The target is the Ty3 transposon capsid-like protein domain-containing protein from Rhododendron griersonianum; the stretch shown may be one domain of it. Capsid proteins of Ty3-type retrotransposons assemble into the shell around the element's RNA.

Target sequence: MQNLYKNLHNLKQVGSVDEYTEAFHQLVARVDLNESEDQMIARYISGLTITIQDALAMQTLWTVSEAYNRALVAEKQEKRKFF

The binder is an antibody Fv, a heavy-chain and a light-chain variable domain, with each chain numbered sequentially from its first residue.

Starting sequence: VH: QVQLQQSGADLVRPGASVKLSCTASGFTDNSRRAHWVKQRPEQGLEWIGRIDPSSGETKYAPKFQDKATLTADTSSNTAYLQLSSLTSEDTAVYYCGRGRYIASWGQGTTLTVSS VL: DIVMTQSQKLMSTSVGDRVSITCKASQIVFHDVAWYQQKPGQSPKPLIYLAFRRYTGVPDRFTGSGSGTDFTLTINNVQSDDLADYFCLQFHQEPYTFGAGTKLELK

Backbone model:
């Protein structure tokens, strides 16, 4: 139990947005956080890479699913620039 | 823990509008968003939409975009569903719900649209 | 929109049996599924959230399982009080969508 909370707190994107998102949802389901939608969105975004966090800055997001979809778009745009 | 009390049953004529209410007590942070759900015997449960009471921001299922209007009054912890241009297809039980997983449900409001 | 399919419309069972009710999502919803019980004239009663977590007060003979697209509500040692409609909800993305329901009856 305590290790799951630490794993969720420390979860960072090291690979793709999809890999991070899968890990995020698995930990959230097991930890069962008593958080609001806004807190959950903030937690999800805070583990994304800095570049993707910056791309999502100042956007109004109402669900983790929205944040995920916007993170996917940001990831694809970054890959195009990075050739 | 979150308890939801809905307004009473209503009988209305086609073409009218109606405003249903849902008053909450026992709030937690994870139960702030209010959802509305329509149920007809042959159609099952349909999510109408939700409102974030603090910001007033709404989201509607496409089917209800031109039928439903969601509002909220944070001072009274009450969410409202307004239905316009009523037809017999709007005859249903309407539930309010609270929380991300819709963990709390009101008792339901029966709306009958009849000539 | 994500479609939630409950392929079993009606299930007949006996007291003491084990029953499994399935729900399939048209897209990956991870663990973002809830299960509800509804009896005639009553509002839905929450049973399970996050695919496998029971609400306080729900008997442990109710279990949820699955992730991704395939979800199951299992009722062990069915009681006469368990005769109801059961339906799933996905809350992964908006619009939220419900399964059409599975009615459980005694044979």
């Amino acid at each position: 139990m305590q290790n799951l909370y630490k794993n969720l707190h420390n979860l960072k994107q090291v690979g793709s947005v999809d890999e991070y998102t899968e890990a995020f949802h698995q930990l959230v389901a097991r930890v069962d956080l008593n958080e609001s939608e806004d807190q959950m969105i903030a937690r999800y975004i805070s583990g994304l890479t800095i570049t993707i966090q910056d791309a999502l800055a100042m956007q109004t997001l109402w669900t983790v699913s929205e944040a995920y979809n916007r993170a996917l778009v940001a990831e694809k745009q970054e890959k195009r620039k990075f050739f | 823990q979150v308890q939801l009390q809905q307004s009473g049953a209503d009988l209305v004529r086609p073409g009218a509008s109606v405003k249903l209410s849902c008053t909450a007590s026992g709030f937690t942070d994870n139960s702030r968003r209010a959802h509305w759900v329509k149920q007809r015997p042959e159609q099952g449960l349909e999510w109408i939409g939700r409102i974030d009471p603090s910001s007033g921001e709404t989201k509607y299922a496409p089917k209800f975009q031109d039928k439903a209007t969601l509002t909220a009054d944070t001072s009274s912890n009450t969410a409202y569903l307004q239905l316009s241009s009523l037809t017999s297809e709007d005859t249903a039980v309407y539930y309010c719900g609270r929380g991300r997983y819709i963990a709390s449900w009101g008792q339901g409001t029966t709306l009958t649209v009849s000539s | 929109d994500i479609v939630m399919t409950q392929s079993q419309k009606l299930m007949s069972t006996s007291v003491g049996d084990r029953v499994s009710i399935t729900c399939k999502a048209s897209q990956i919803v991870f663990h973002d599924v809830a299960w509800y019980q509804q009896k005639p004239g009553q509002s839905p009663k929450p049973l399970i959230y996050l695919a496998f977590r029971r609400y306080t007060g729900v008997p442990d003979r109710f279990t949820g399982s699955g992730s991704g697209t395939d979800f199951t509500l299992t009722i062990n040692n069915v009681q006469s009080d368990d005769l109801a409609d059961y339906f799933c909800l996905q809350f992964h993305q908006e619009p939220y969508t419900f399964g059409a329901g599975t009615k459980l009856e005694l044979k």

The site combines helical surface with loops. One part runs from Thr21 through Val31 into the loop Asp32 to Ser36, then on to Glu37, Asp38 and Met40. The other spans Trp62 to Asn69. Acids are plentiful (Glu22, Asp32, Glu35, Glu37, Asp38, Glu66), while Trp62 and Ala29 offer apolar surface. In the starting pose the heavy chain covers Asn34, Glu37 and Trp62, and the light chain covers the first helix and Asp32.

Every structure and every outcome below comes from computation, not from an experiment.

### Round 1: heavy-chain E57V + light-chain F30H

Heavy-chain Glu57, in CDR-H2, packs against target Trp62. Light-chain Phe30, in CDR-L1, packs on target Thr21, Glu22 and His25. E57V + F30H appears beneficial to binding, as predicted, and both mutations enter the parent sequence. Val57 still packs on Trp62, while His30 hydrogen-bonds to Glu22 and keeps only His25 as a packing partner. An apolar Val probably suits the Trp face better than a charged Glu, but the pair does not show which mutation earns the gain.

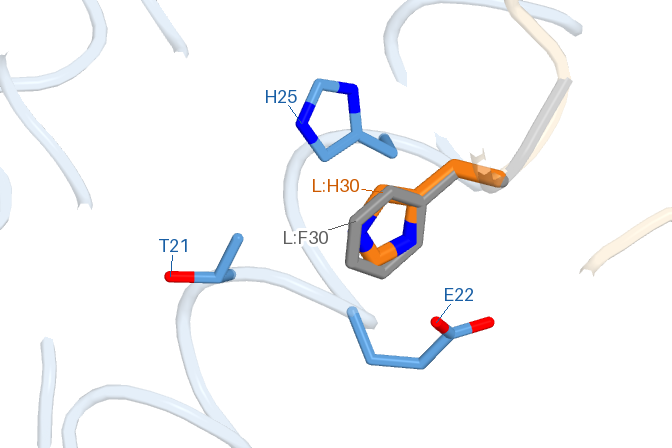
Light-chain F30H near target Thr21, Glu22 and His25, with the old side chain in gray, the new one in orange and the target's residues in blue. Dashes in these pictures mark polar contacts in a single prediction; the text follows the consensus of the predictions, so the two can differ.

### Round 2: heavy-chain D52Y + R100V

Both residues are in the heavy chain. Asp52, in CDR-H2, packs on target Trp62; Arg100, in CDR-H3, packs on target Glu37 and forms a salt bridge with it. Flag on D52Y + R100V: possible affinity loss, and a large one by prediction. The parent sequence stays. The model does not place the variant reliably, so its new contacts cannot be read. Val cannot replace the positive charge facing Glu37, a likely part of the cost, though Tyr52 may contribute too.

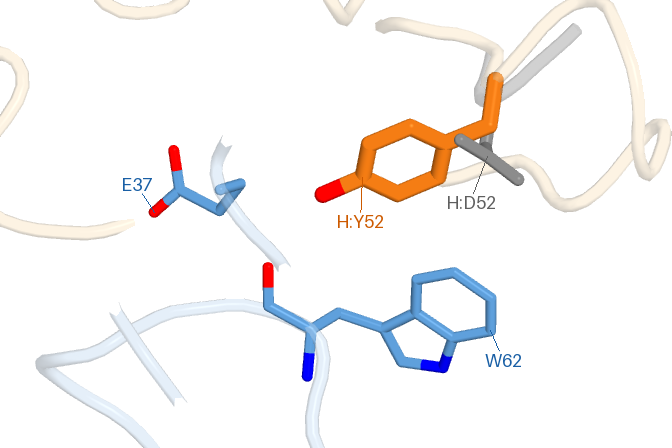
Heavy-chain D52Y, laid onto the earlier design's pose, near target Glu37 and Trp62.

### Round 3: heavy-chain V57L + light-chain F52T

Heavy-chain Val57 packs on target Trp62, and light-chain Phe52, in CDR-L2, packs on target Ala29. log: mut=V57L + F52T vs ref=the parent sequence -> predicted far worse. Neither mutation is kept. No trustworthy placement emerges for either new side chain. Thr is smaller and more polar than Phe, so it probably covers Ala29 less well; whether Leu57 also does harm remains open.

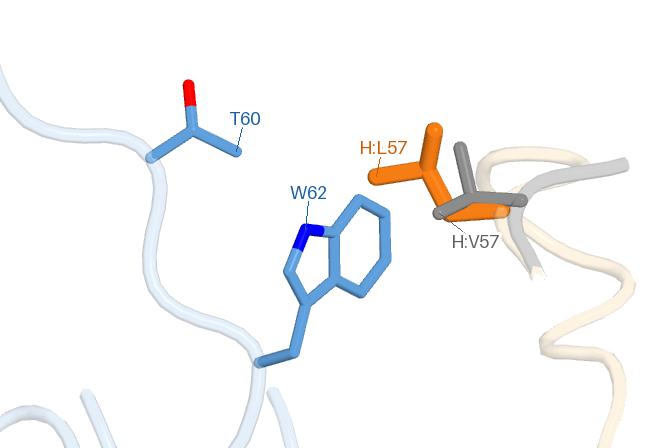
Heavy-chain V57L, laid onto the earlier design's pose, near target Thr60 and Trp62.

### Round 4: heavy-chain S31G + light-chain R53K

Heavy-chain Ser31, in CDR-H1, only grazes target Ser36. Light-chain Arg53, in CDR-L2, does much more: it hydrogen-bonds to the backbone of target Ala29 and Arg30, and it packs on and salt-bridges Asp32. Let's talk about S31G + R53K. It is predicted to hurt binding to the target, so the parent sequence is unchanged. Gly31 makes no lasting contact. Lys53 keeps a hydrogen bond to the Ala29 backbone and packs on Ala29, but loses Asp32. Lys carries the same charge with fewer hydrogen-bonding groups, which may explain the thinner network.

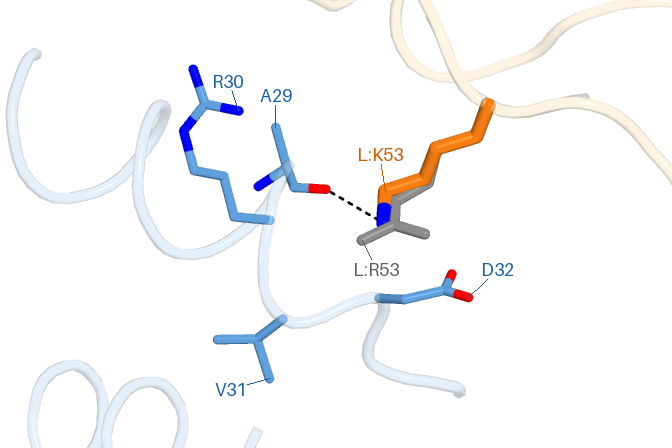
Light-chain R53K near target Ala29, Arg30, Val31 and Asp32.

### Round 5: light-chain H31N + Y49R

Both residues are in the light chain. His31, in CDR-L1, packs on target Gln26 and Ala29. Tyr49, a framework residue, hydrogen-bonds to and packs on target Asp32. In the H31N + Y49R variant, the binder's hold on the target is predicted to be stronger, and both mutations join the parent sequence. Asn31 keeps Ala29 but gives up Gln26. Arg49 forms a salt bridge with Asp32, while Arg53 loses its own. Elsewhere, heavy-chain Arg32 now packs on Asn34 and light-chain Leu50 on Ala29. A positive charge opposite Asp32 is a plausible source of the gain, though Asn31 arrives with it.

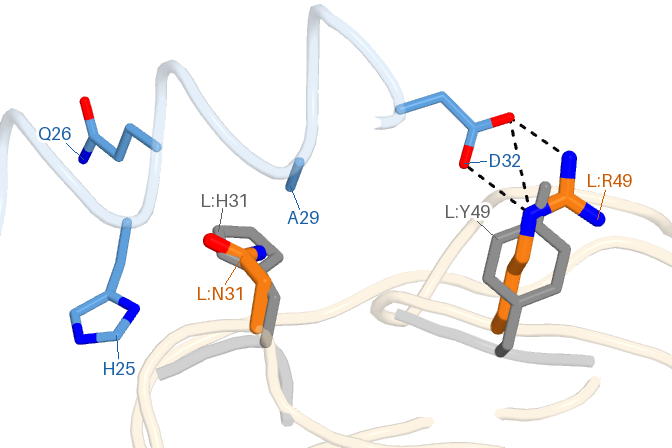
Light-chain H31N + Y49R near target His25, Gln26, Ala29 and Asp32.

### Round 6: heavy-chain R50Y + light-chain D32E

Heavy-chain Arg50, in CDR-H2, lies at the edge of target Trp62, and light-chain Asp32, in CDR-L1, at the edge of target His25. The R50Y + D32E mutation is predicted to compromise affinity for the target severely. The parent sequence stands. Tyr50 remains marginal, while Glu32 now packs on His25. Around them, heavy-chain Arg33 and Asp52 lose their packing on Trp62, heavy-chain Lys59 gains some, and light-chain His30 no longer packs on Glu22. The disturbed Trp62 contacts may matter more than the small gain at His25, but the pair cannot be untangled.

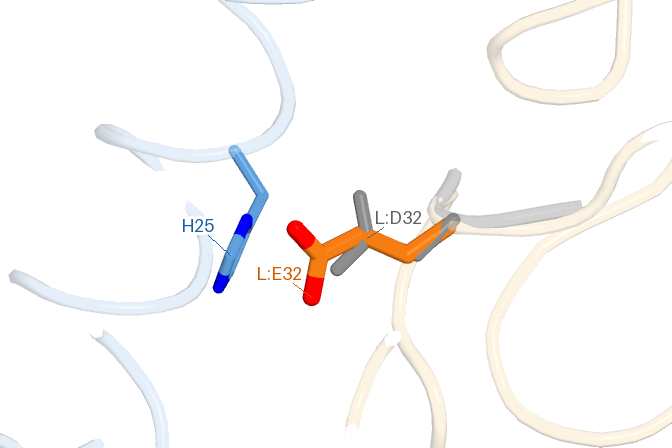
Light-chain D32E near target His25.

### Round 7: heavy-chain R32Q

Heavy-chain Arg32, in CDR-H1, packs on target Asn34 and hydrogen-bonds to both its side chain and its backbone. R32Q appears detrimental to binding, by prediction, and is not carried forward. Gln32 settles into no steady contact with the target. Gln is polar but shorter and uncharged, so it probably cannot reproduce Arg's several hydrogen bonds. With only one mutation made, the loss belongs to this position.

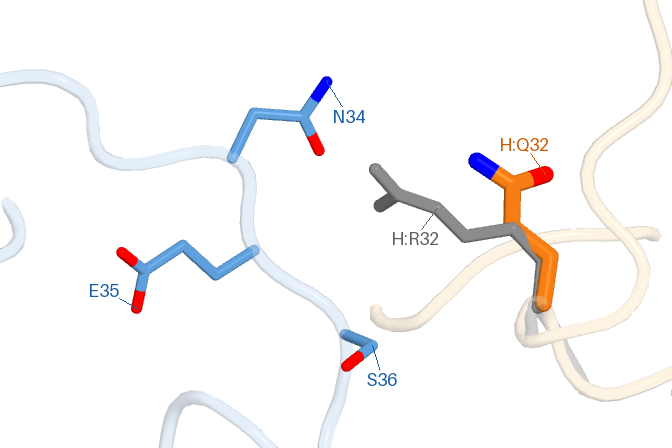
Heavy-chain R32Q near target Asn34, Glu35 and Ser36.

### Round 8: heavy-chain R33N + light-chain R49I

Heavy-chain Arg33, in CDR-H1, packs on target Glu37 and Trp62 and hydrogen-bonds to the Trp62 backbone. Light-chain Arg49 holds the salt bridge with target Asp32. Flag on R33N + R49I: possible affinity loss, predicted to be large. Both Arg residues stay in the parent sequence. The variant's pose is too uncertain to interpret. Two positive charges vanish from beside target acids, which is the likely problem, with no way to divide the blame.

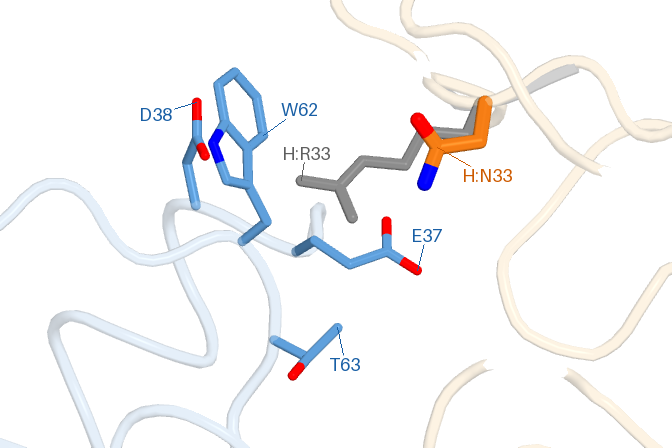
Heavy-chain R33N, laid onto the earlier design's pose, near target Glu37, Asp38, Trp62 and Thr63.

### Round 9: heavy-chain R50P

Heavy-chain Arg50 still makes only marginal contact with target Trp62. log: mut=R50P vs ref=the parent sequence -> predicted far worse. Arg50 remains. Pro50 actually packs on Trp62, as does heavy-chain Lys59, but heavy-chain Asp52 loses its packing there and light-chain His30 loses Glu22. Pro's rigid backbone may disturb the loop, so one added contact need not mean a better interface.

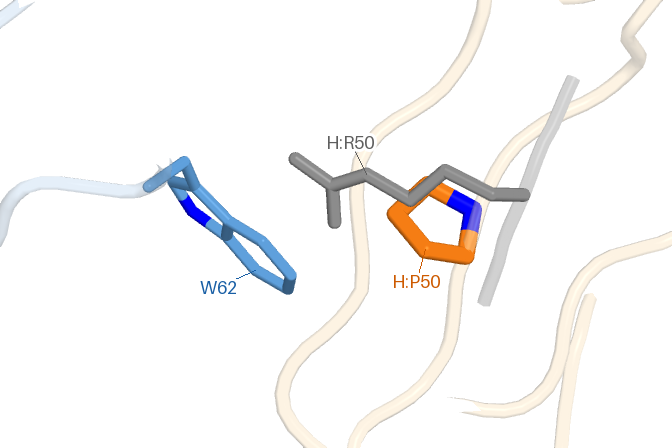
Heavy-chain R50P near target Trp62.

### Round 10: heavy-chain D52N + R100Y

In the heavy chain, Asp52 packs on target Trp62 and Arg100 packs on target Glu37. Let's talk about D52N + R100Y. It is predicted to hurt binding to the target badly, and the parent sequence is retained. The new side chains have no dependable placement. As in round 2, an uncharged residue replaces Arg100 beside an acid, a likely weakness; the share due to Asn52 is unknown.

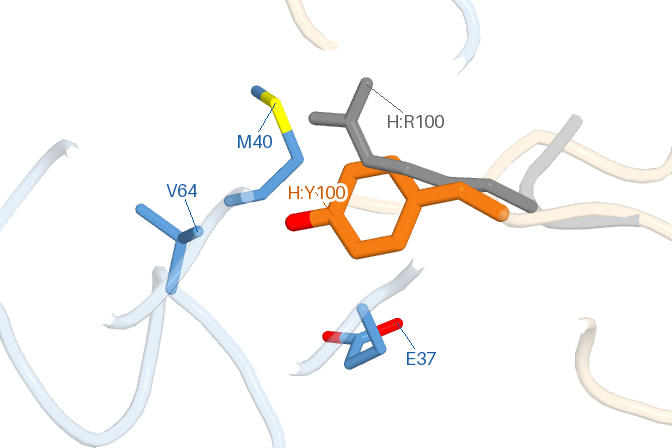
Heavy-chain R100Y near target Glu37, Met40 and Val64.

### Round 11: light-chain R53K + E94A

Light-chain Arg53 hydrogen-bonds to the backbone of target Ala29 and Arg30 and packs on Arg30 and Asp32. Light-chain Glu94, in CDR-L3, packs on target Thr63, with its negative charge uncomfortably near Glu66. In the R53K + E94A variant, the binder's hold on the target is predicted to be much weaker. Neither mutation is adopted. The pose is unreliable here too. Removing the charge near Glu66 might have been expected to help, yet the pair fares badly; the smaller Ala may cover Thr63 poorly, and Lys53 may again fall short of Arg.

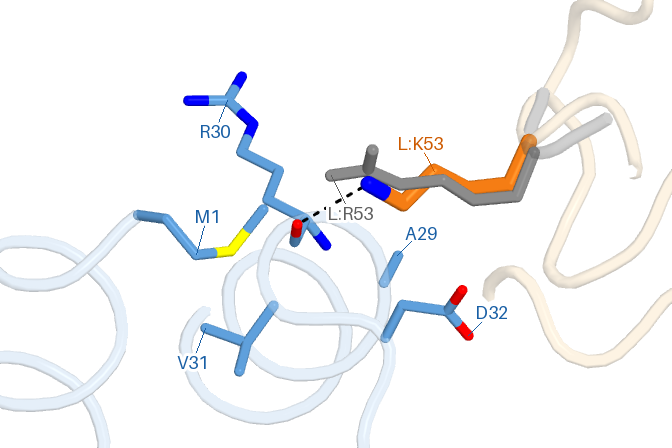
Light-chain R53K near target Met1, Ala29, Arg30, Val31 and Asp32.

### Round 12: heavy-chain Y101L + light-chain D32Y

Heavy-chain Tyr101, in CDR-H3, only brushes target Asn34, and light-chain Asp32 only brushes target His25. The Y101L + D32Y mutation is predicted to compromise affinity for the target by a wide margin, leaving the parent sequence as it is. Leu101 is no closer to Asn34. Tyr32 hydrogen-bonds to His25 and packs on His25 and Val28, and the backbone of light-chain His92 hydrogen-bonds to Ser65. Heavy-chain Asn30 gains a hydrogen bond to Asn34, but heavy-chain Arg32 loses all its contacts with that residue. That last loss may outweigh the gains, in line with round 7.

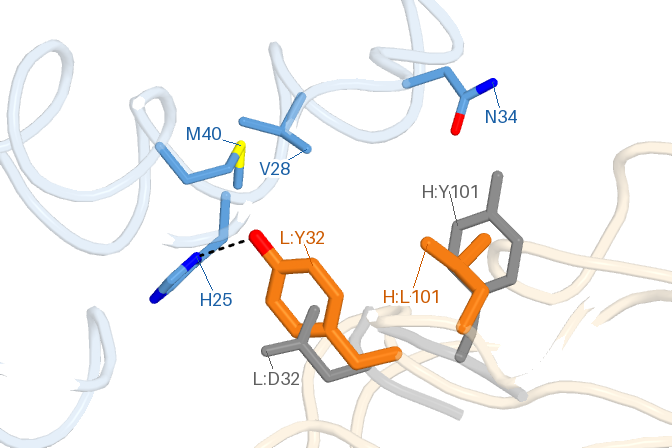
Light-chain D32Y and heavy-chain Y101L near target His25, Val28, Asn34 and Met40.

### Round 13: heavy-chain S31I + light-chain H30D

Heavy-chain Ser31 sits at the fringe near target Ser36. Light-chain His30 hydrogen-bonds to target Glu22 and packs on Glu22 and His25. S31I + H30D appears strongly detrimental to binding, by prediction, and is set aside. Neither replacement can be placed with confidence. Asp30 would bring a negative charge toward Glu22, a probable source of repulsion, although Ile31 could share responsibility.

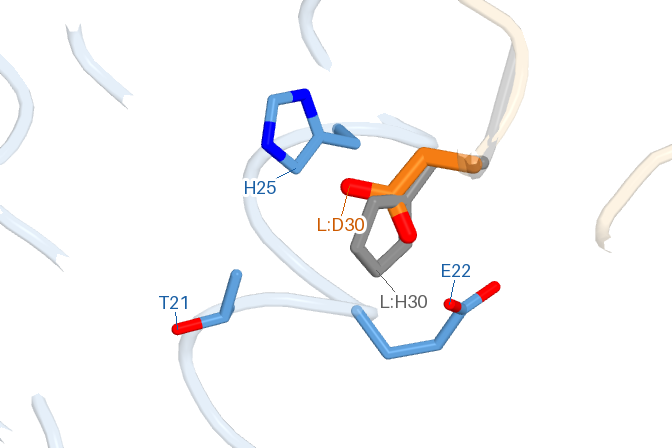
Light-chain H30D, laid onto the earlier design's pose, near target Thr21, Glu22 and His25.

### Round 14: light-chain R49N + R53S

These light-chain neighbors both serve the same stretch of target: Arg49 salt-bridges Asp32, while Arg53 hydrogen-bonds to the backbone of Ala29 and Arg30 and packs on Arg30 and Asp32. Flag on R49N + R53S: possible affinity loss, again large by prediction. The parent sequence keeps both Arg residues. The modelled pose is not firm enough to show what replaces these contacts. Short, neutral side chains cannot answer Asp32's charge, which probably explains much of the drop.

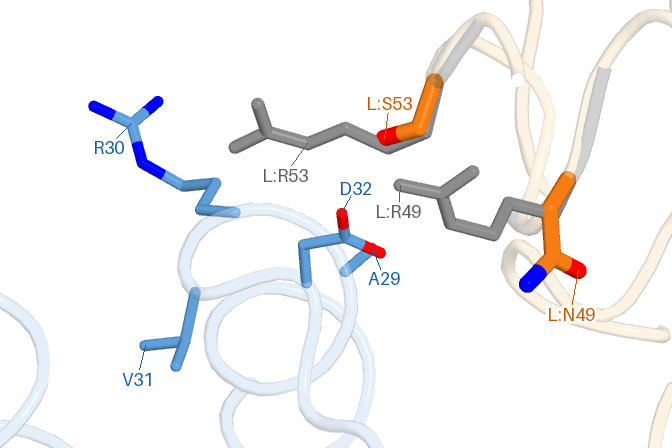
Light-chain R53S + R49N, laid onto the earlier design's pose, near target Ala29, Arg30, Val31 and Asp32.

### Round 15: light-chain H30F

Light-chain His30 hydrogen-bonds to target Glu22 and packs on Glu22 and His25. This mutation restores the starting residue, now alongside heavy-chain Val57 and light-chain Asn31 and Arg49. log: mut=H30F vs ref=the parent sequence -> predicted better. Phe30 enters the parent sequence. It packs on Thr21, Glu22, His25 and Tyr68. Light-chain Asp32 also gains a hydrogen bond to His25, and light-chain His92 packs on Ser65. The larger, apolar ring likely repays the lost hydrogen bond through broader packing.

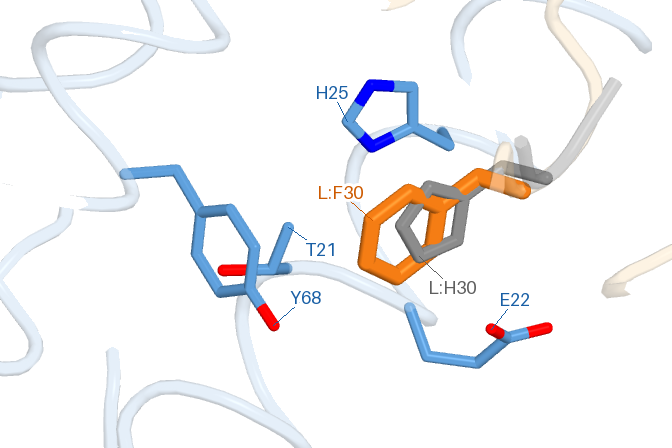
Light-chain H30F near target Thr21, Glu22, His25 and Tyr68.

### Round 16: heavy-chain R33D + light-chain I28L

Heavy-chain Arg33 packs on target Glu37 and Trp62 and hydrogen-bonds to the Trp62 backbone. Light-chain Ile28, in CDR-L1, just reaches target Glu22. Let's talk about R33D + I28L. It is predicted to hurt binding to the target greatly, and the parent sequence holds. Asp33 scarcely meets Glu37, and Leu28 has no stable contact. Heavy-chain Arg50 picks up a hydrogen bond to the Trp62 backbone, and heavy-chain Lys59 packs on Trp62 and salt-bridges Glu66, but heavy-chain Arg32 loses its hydrogen bonds to Asn34 and the Glu35 backbone. Placing a negative charge near Glu37 and Asp38 is the likeliest fault.

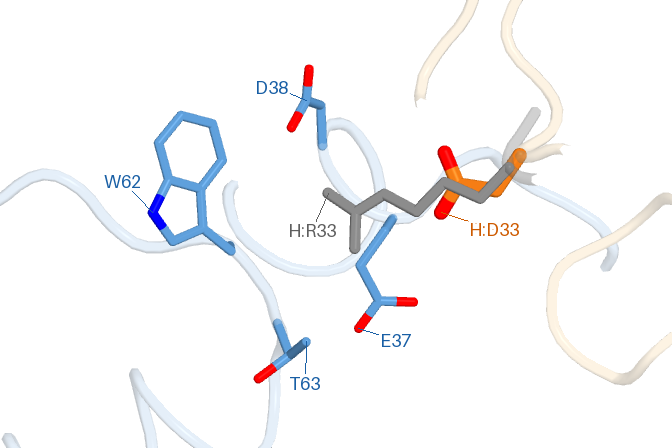
Heavy-chain R33D near target Glu37, Asp38, Trp62 and Thr63.

### Round 17: light-chain F52Y

Light-chain Phe52 packs on target Ala29 and Arg30. In the F52Y variant, the binder's hold on the target is predicted to be about the same, so the parent sequence keeps Phe. Tyr52 still packs on Ala29 and hydrogen-bonds to the Arg30 backbone. The aromatic ring is preserved, and the added polar contact seems merely to offset the packing lost on Arg30.

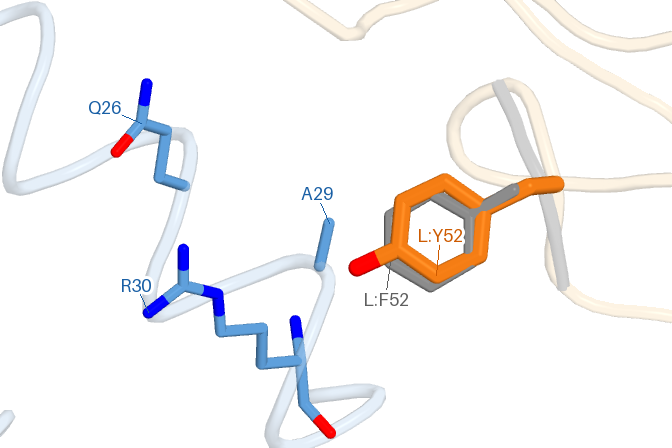
Light-chain F52Y near target Gln26, Ala29 and Arg30.

### The best design and its lessons

The best design is the parent sequence set in round 15. It differs from the start by heavy-chain E57V and light-chain H31N + Y49R, and is predicted to bind far better.

Final sequence: VH: QVQLQQSGADLVRPGASVKLSCTASGFTDNSRRAHWVKQRPEQGLEWIGRIDPSSGVTKYAPKFQDKATLTADTSSNTAYLQLSSLTSEDTAVYYCGRGRYIASWGQGTTLTVSS VL: DIVMTQSQKLMSTSVGDRVSITCKASQIVFNDVAWYQQKPGQSPKPLIRLAFRRYTGVPDRFTGSGSGTDFTLTINNVQSDDLADYFCLQFHQEPYTFGAGTKLELK

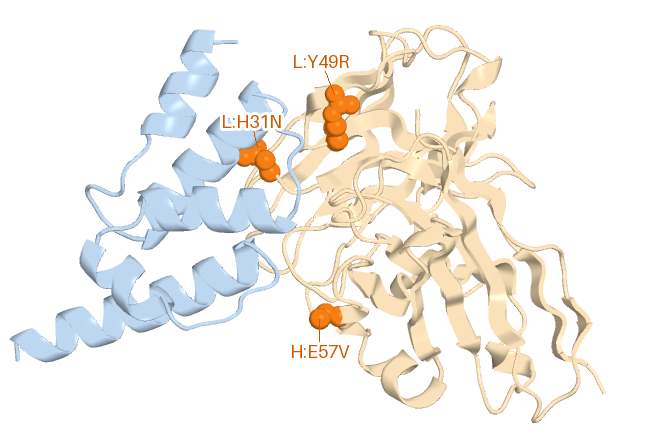
The whole final complex, with the target in pale blue, the binder in pale orange and the side chains that differ from the start as orange spheres.

The predictions favor a binder that meets this target's acids with Arg and its apolar patches with fitted, uncharged side chains. On the heavy chain, Arg32 is the clearest case, since R32Q alone weakens the predicted hold at Asn34. Arg33 and Arg100, near Glu37, also look important, though their replacements were tested only in pairs. Arg50 touches little, yet Pro there is strongly disfavored. Val57 suits Trp62 in the best design; Leu was tried only beside another mutation.

On the light chain, position 30 favors a broad aromatic: Phe beats His directly, and Asp appears in a much weaker pair. Position 52 accepts Phe or Tyr about equally, while Thr appears in a poor pair. Arg49 and Arg53 both serve the Asp32 region, and every pair that replaces either one loses ground, even when Lys keeps the charge at position 53. Asp32 of the light chain is best left alone on present evidence, as both pairs changing it fall far behind.

The main things to avoid are negative charge facing Glu22 or Glu37, and the loss of Arg beside the acids. Nor should a new contact be trusted by itself: Pro50 and Tyr32 both gain contacts in variants predicted to be far worse.